Q: A histidine on one helix of a PIN domain-containing protein from Methylocystis meets several side chains of a nanobody at once.

The target is: MLDTNISSFIIRKASEPLKRHLEKTPPADLSVSVLTEAELRFGVAKTAHATNLARLVENFLSHVAILPWTSEAAAEYALLRCDPAAKGLSLTNMDMLIAAHARAAGAVLVTNDAALLKLAPIMKVVDWTRDS

The starting nanobody is: QVQLVESGGGLVQAGGSLRLSCAASRRTEGIAEMAWFRQAPGKEREFVAKIIILKDPTTYGDSVKGRFTISRDNAEYLVYLQMDSLKPEDTAVYYCAAGGWFDVLYPNDEYKYWGQGTQVTVSS

The predicted pose of the binder on its target:
């Protein structure tokens, strides 16, 4: 599961290591939360004269699985928010929702956020913007 | 590396039908989109059809809409171009092409992988 920042890096072609990871990954194995879709569509809606950005966002979204929010994801959010491993991290509510969605889906969360990467003890998380 | 091999080209009379196939080699992971292009002698390469690998949405060039159909077989990594109601103007070398994520996002992006082409000739 790609988070919103990684999705933005793909759209902007902003990372060579990320390109190498994507070249090895079948499209069916790439997913985003519907919450990432919401954030990307908000980014378009708030931007004046966003015709090019809208087209890029639509192209990106047409090539990934968009996973719907579920009751299982809501249960994982409650557990994650109470977990001692998540306490004291600088995570937004949106970051926790996306992380919980990745856990519920049994997906690896792909992110470059240092706070999300510190969740590694309790979930599968990787940074595809780094070679090592 | 992805290698593309086209087949099914040949000679056909106007009004006839032909089916092209494109087989991708091993290492088809990371391919997001496949397409057909054509080039007639002395003309620029023309977009014919494309298919997005996820859920198979399709797009066609204006000159072939309603006559040509692109499809694929997930199990075999095969892409097909069904060409119906063929015209002499459809005479060209037909190329299969494939691109990954970074090959398909922008309008001026080029597909990374190309086949050698197959000749289609439509006689009047």

How should I read the comparisons?

A: Structures and outcomes alike are computed predictions, with nothing measured in a lab. Each step mutates the baseline, the best nanobody so far. Numbering is sequential along each chain, not by an antibody scheme, and that histidine is the target's His63.

Q: What does E29D+G30F+F102W+L105S do?

A: In CDR1, Glu29 rests on target Pro26, while Gly30 hardly reaches the target. In CDR3, Phe102 and Leu105 cover a patch around target Ile10, each making a backbone hydrogen bond. Predicted affinity is about unchanged, so the baseline stays. Phe30 gains target Lys24 to Pro26 and Trp102 still packs, perhaps offsetting the contacts Ser105 gives up.

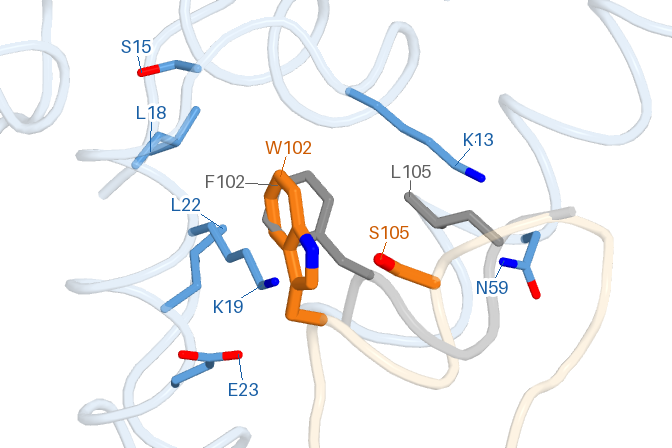
F102W+L105S near target Lys13, Leu22 and Asn59, with old side chains gray, new ones orange and target residues blue. Only one of the repeated predictions is pictured each time, with dashes for its possible hydrogen bonds; the text follows the consensus of the predictions, so the two can differ.

Q: And I31Y+L54D?

A: Ile31 grazes target Pro27, and Leu54 in CDR2 lies against target His63 and Val64. Predicted affinity is far lower. No reliable pose emerges, though a charge replacing nonpolar packing could be costly.

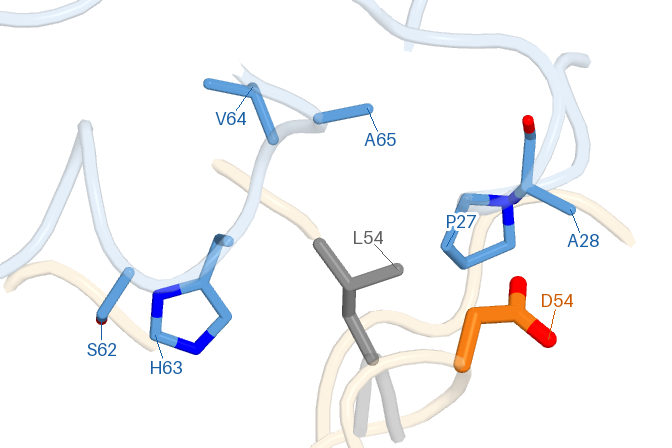
L54D beside target His63 and Val64.

Q: What about I31L+E33R+K112S?

A: Besides the marginal Ile31, this replaces Glu33, hydrogen-bonded to target His63, and Lys112, salt-bridged to target Glu23. The variant is predicted to bind much more weakly. Its placement is uncertain, so blaming those lost polar pairings is only an inference.

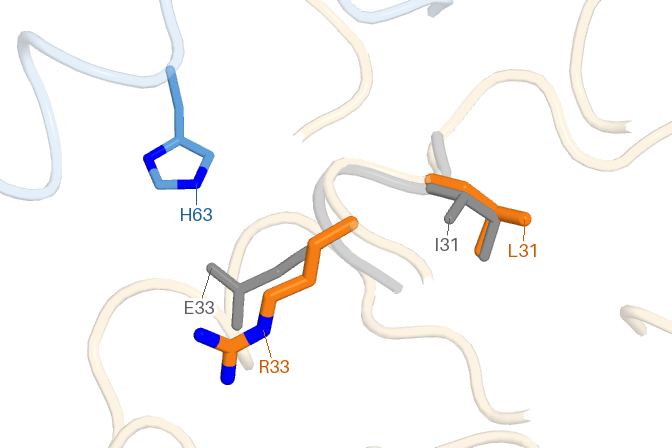
E33R+I31L with target His63.

Q: How does I31V+L54Y+L105I+Y106K fare?

A: Along with Ile31 and Leu54, it alters Leu105, on target Ile10, Asn59 and Phe60, and Tyr106, which bonds to the target's Ile11 backbone and leans on its Lys13. Predicted affinity is much lower. With no dependable structure, no single mutation can be blamed.

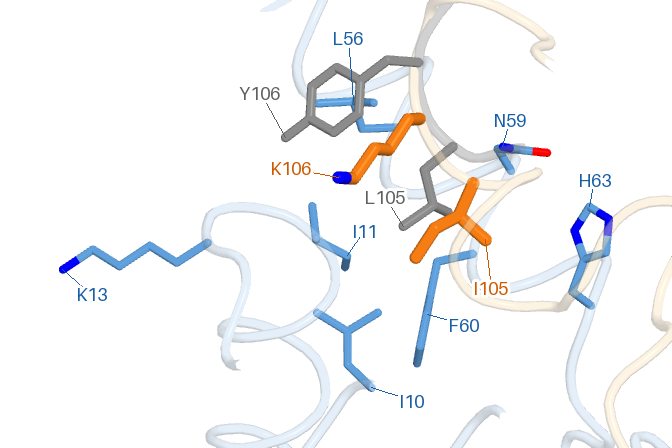
L105I+Y106K near target Ile10, Lys13 and Phe60.

Q: What happens with W101R+P107L?

A: Trp101 in CDR3 spans the target's Leu22, Leu30, Phe60, His63 and Val64, and Pro107 touches its Arg55. This design is predicted to bind more weakly. The pose is unresolved, but arginine plausibly suits that largely nonpolar surface poorly.

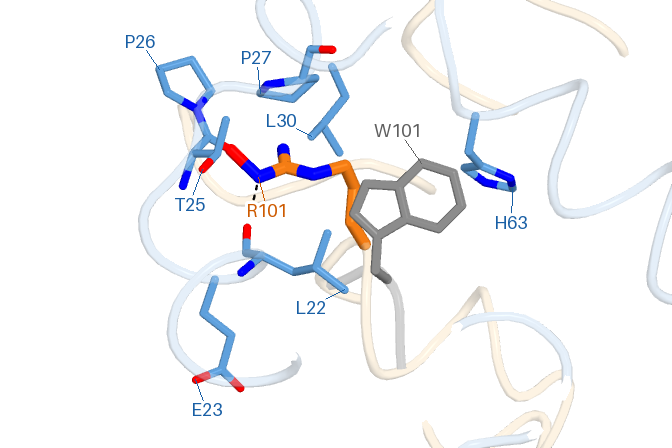
W101R near target Leu22, Leu30 and His63.

Q: And L105M+D109I?

A: Leu105 sits against target Ile10 and Phe60, and Asp109 forms a salt bridge with target Lys13. Predicted affinity holds about level, and the baseline stays. Met105 keeps target Phe60 and adds His63, while Ile109 finds no steady partner, suggesting the bridge is dispensable.

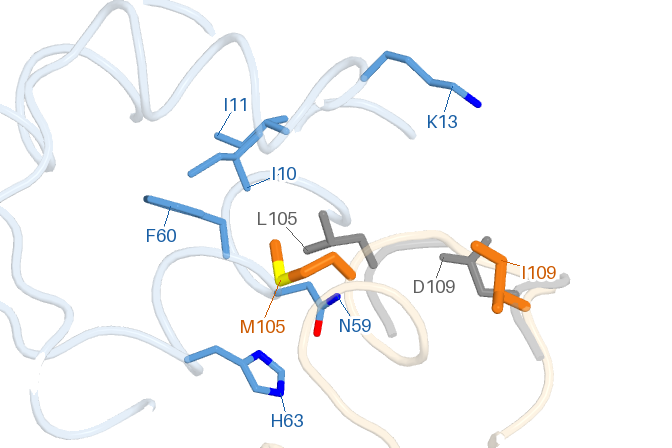
L105M+D109I with target Lys13, Phe60 and His63.

Q: What comes of F102Y+Y106G+D109E?

A: Phe102, Tyr106 and Asp109 all engage target Lys13. The variant is predicted to bind about as tightly and is not kept. Tyr102 adds a hydrogen bond to the target's Ser15 backbone, possibly compensating as Gly106 and Glu109 largely let go.

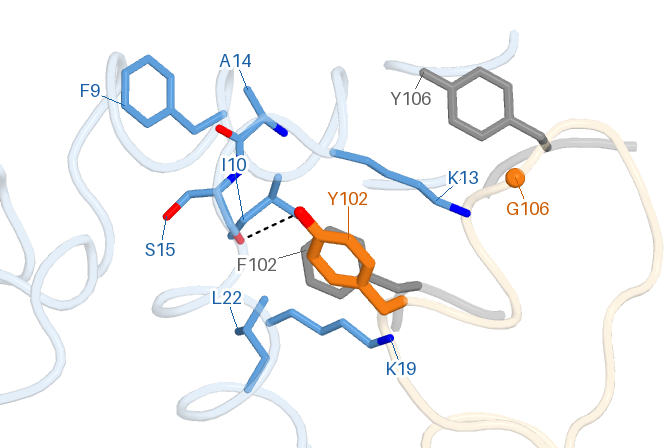
F102Y+Y106G near target Lys13, Ser15 and Lys19.

Q: And F102L+Y106F+D109T, at the same positions?

A: The same trio around target Lys13 goes, with little change in predicted affinity, so the starting design remains the baseline. Leu102 meets target Lys19 and Glu23, Phe106 meets target Ile10 and Lys13, and Thr109 has no lasting contact. These positions seem tolerant.

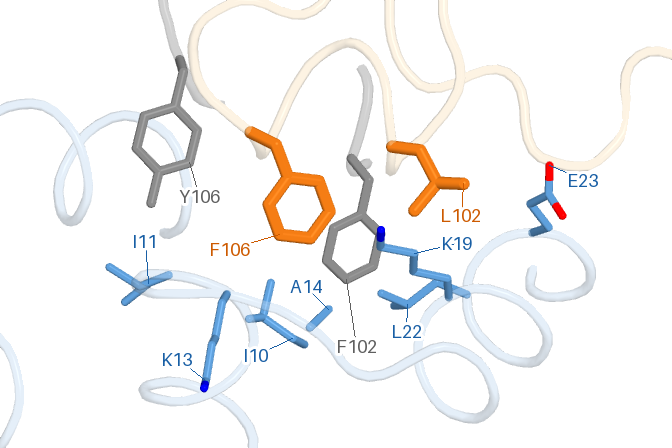
F102L+Y106F among target Ile10, Lys13, Lys19 and Glu23.

Q: What does E29F+W101L do?

A: Glu29 rests on target Pro26, and Trp101 covers the patch between target Leu22 and His63. Predicted affinity is far higher, making this the baseline. Leu101 packs against target Ile10, Phe60 and His63, while Phe29 only skims target Glu23 to Pro27. Leucine may fit more easily than the bulky tryptophan, but neither mutation is isolated.

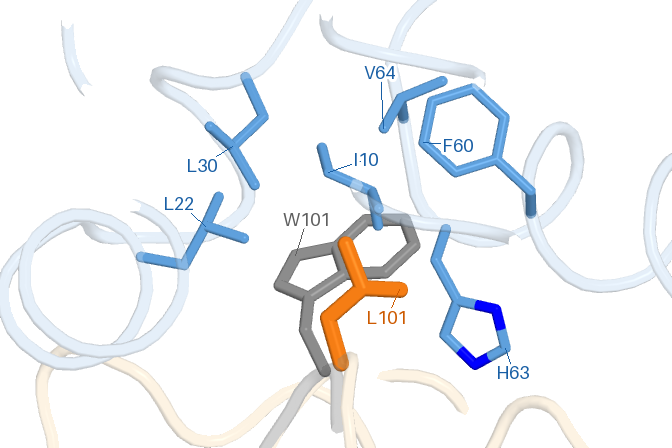
W101L among target Ile10, Phe60 and His63.

Q: How about F29L+I52V+L101M+L105F?

A: Phe29 makes only glancing contact, Ile52 touches target His63, and Leu101 and Leu105 share target Ile10 and Phe60. The result is predicted to bind far more weakly. The pose shifts, with Phe105 on that shared patch and Met101 on target Pro27 and His63. Leu29 meets target Pro26 and Val52 keeps its partner. Crowding by the new ring is one possible cause.

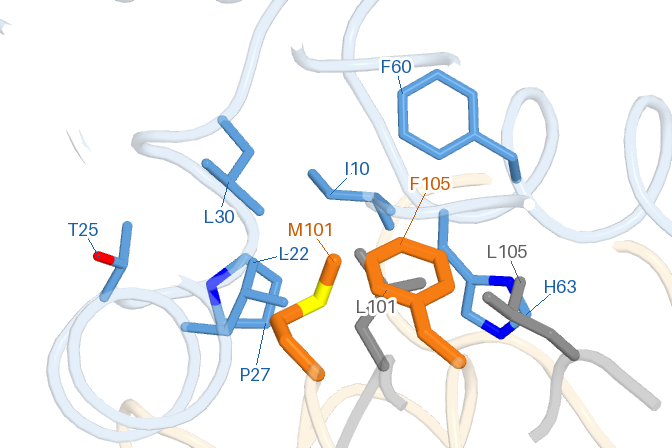
L105F+L101M near target Ile10, Pro27, Phe60 and His63.

Q: And F29E+G30L+G100N+Y106R?

A: Phe29 is peripheral, Gly30 bonds backbone to backbone with target Glu23, Gly100 has no steady contact, and Tyr106 engages target Ile11, Lys13 and Leu56. Predicted affinity is higher, and all four carry forward. In a shifted pose, Glu29 and the binder's Leu30 meet target Pro26, Asn100 meets target Glu23, and Arg106 is free. Binder Lys55 now bonds to the backbone of target Leu61 and Val64. Side chains replacing the glycines may favor this seating.

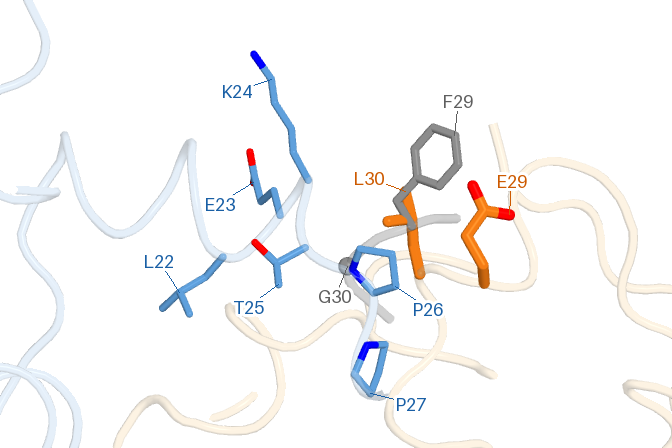
G30L+F29E beside target Lys24 and Pro26.

Q: What follows from E29F+L30N+L101W+F102Y?

A: The binder's Glu29 and Leu30 lie on target Pro26. Leu101 now touches target Leu22, Thr25, Pro27 and Leu30, and Phe102 touches target Lys19, Leu22 and Glu23. Predicted affinity is much lower. Phe29 keeps target Pro26, Asn30 bonds to the target's Glu23 backbone, and Tyr102 reaches target Lys13. Trp101 spreads onto target Ile10 and His63 as Leu105 loses both, so it may displace its neighbor.

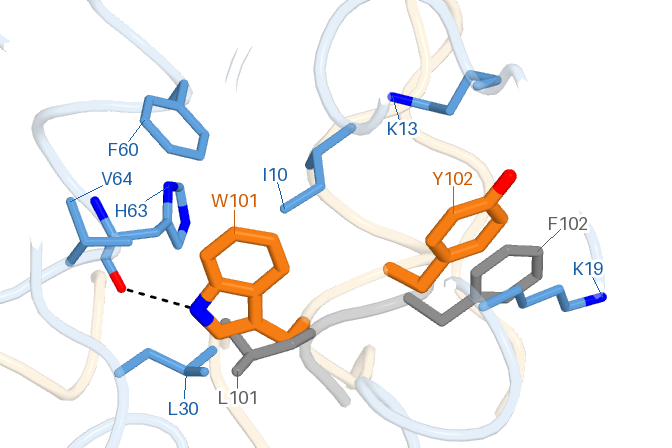
L101W+F102Y near target Ile10, Lys13 and His63.

Q: What about P57I+F102S+R106Y?

A: Pro57 in CDR2 and Arg106 lack steady contacts, while Phe102 lies along target Lys19, Leu22 and Glu23. This design is predicted to bind more tightly and becomes the baseline. Ser102 keeps those partners, Ile57 reaches target Ser62, and Tyr106 packs against target Lys19 and bonds to the Ser15 backbone. Binder Lys112 also pairs with target Glu23. The gain may be shared among these additions.

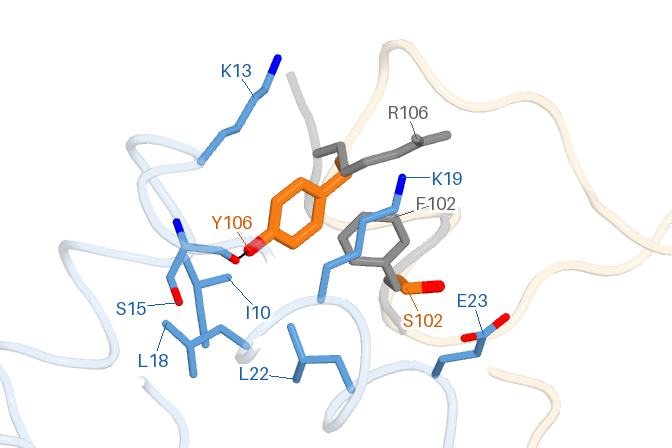
F102S+R106Y with target Ser15, Lys19 and Glu23.

Q: How does N100F+L105P fare?

A: Asn100 touches target Glu23, and Leu105 nestles among target Ile10, Leu22, Phe60 and His63. Predicted affinity is lower. Phe100 merely brushes target Glu23, and Pro105 makes only a backbone hydrogen bond to target Asn59, so lost nonpolar packing probably contributes.

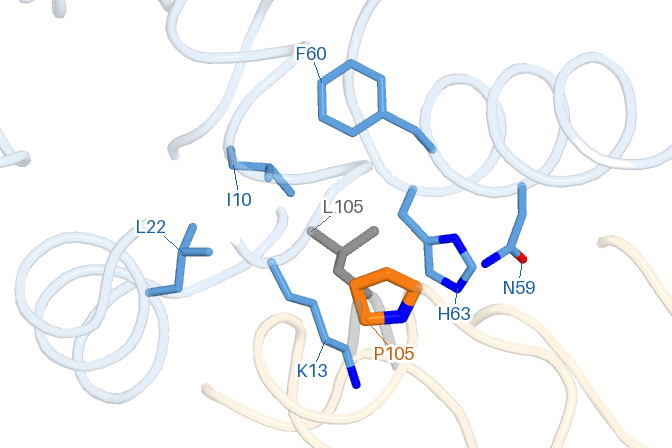
L105P near target Ile10, Asn59 and Phe60.

Q: And L30K+I52F+L101W+L105V?

A: Binder Leu30 covers target Lys24 to Pro26, Ile52 touches target Ser62 and His63, and Leu101 and Leu105 share target Leu22. The variant is predicted to bind much more weakly. No trustworthy pose shows why, though resizing several packed side chains could spoil the fit.

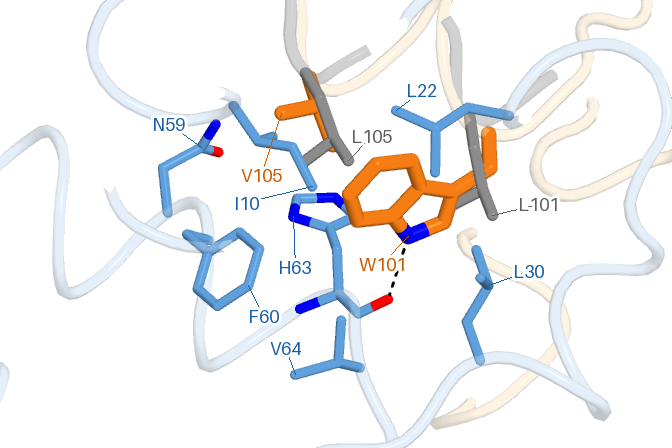
L101W+L105V near target Leu22, Phe60 and His63.

Q: Which design comes out best overall?

A: The baseline reached with P57I+F102S+R106Y, whose predicted affinity is far higher than the start's. Its net mutations are G30L+P57I+G100N+W101L+F102S.

Its sequence is: QVQLVESGGGLVQAGGSLRLSCAASRRTELIAEMAWFRQAPGKEREFVAKIIILKDITTYGDSVKGRFTISRDNAEYLVYLQMDSLKPEDTAVYYCAAGNLSDVLYPNDEYKYWGQGTQVTVSS

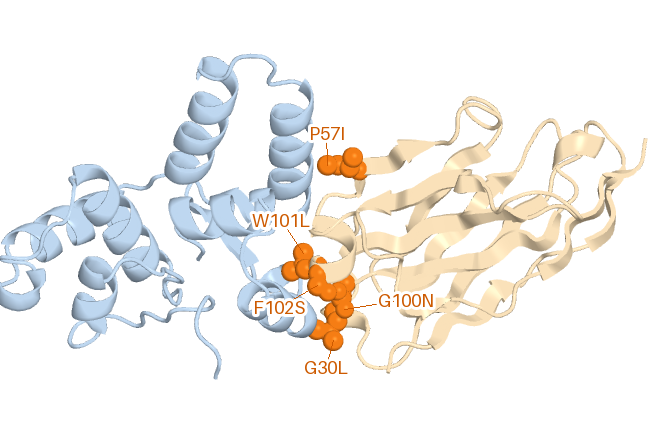
The final complex, with the target pale blue, the binder pale orange and side chains differing from the start as orange spheres.

Q: What does this target want from a binder?

A: The predictions favor leucines at binder positions 101 and 105, covering the target's nonpolar surface from Pro27 and Leu22 to Ile10 and Phe60. Around target Ser62, His63 and Val64, the favored design packs aliphatic Ile52, Leu54 and Ile57, with hydrogen bonds from Glu33 and Lys55. Binder Leu30 covers the target's Pro26 loop, while Asn100, Tyr106 and Lys112 engage its Lys19 and Glu23 edge. Binder positions 102 and 109 look permissive, and 102 needs no ring.

The predictions disfavor designs with tryptophan or arginine at binder position 101, phenylalanine or proline at 105, aspartate or tyrosine at 54, or arginine at 33. Every mutation comes with others, so each preference remains an inference.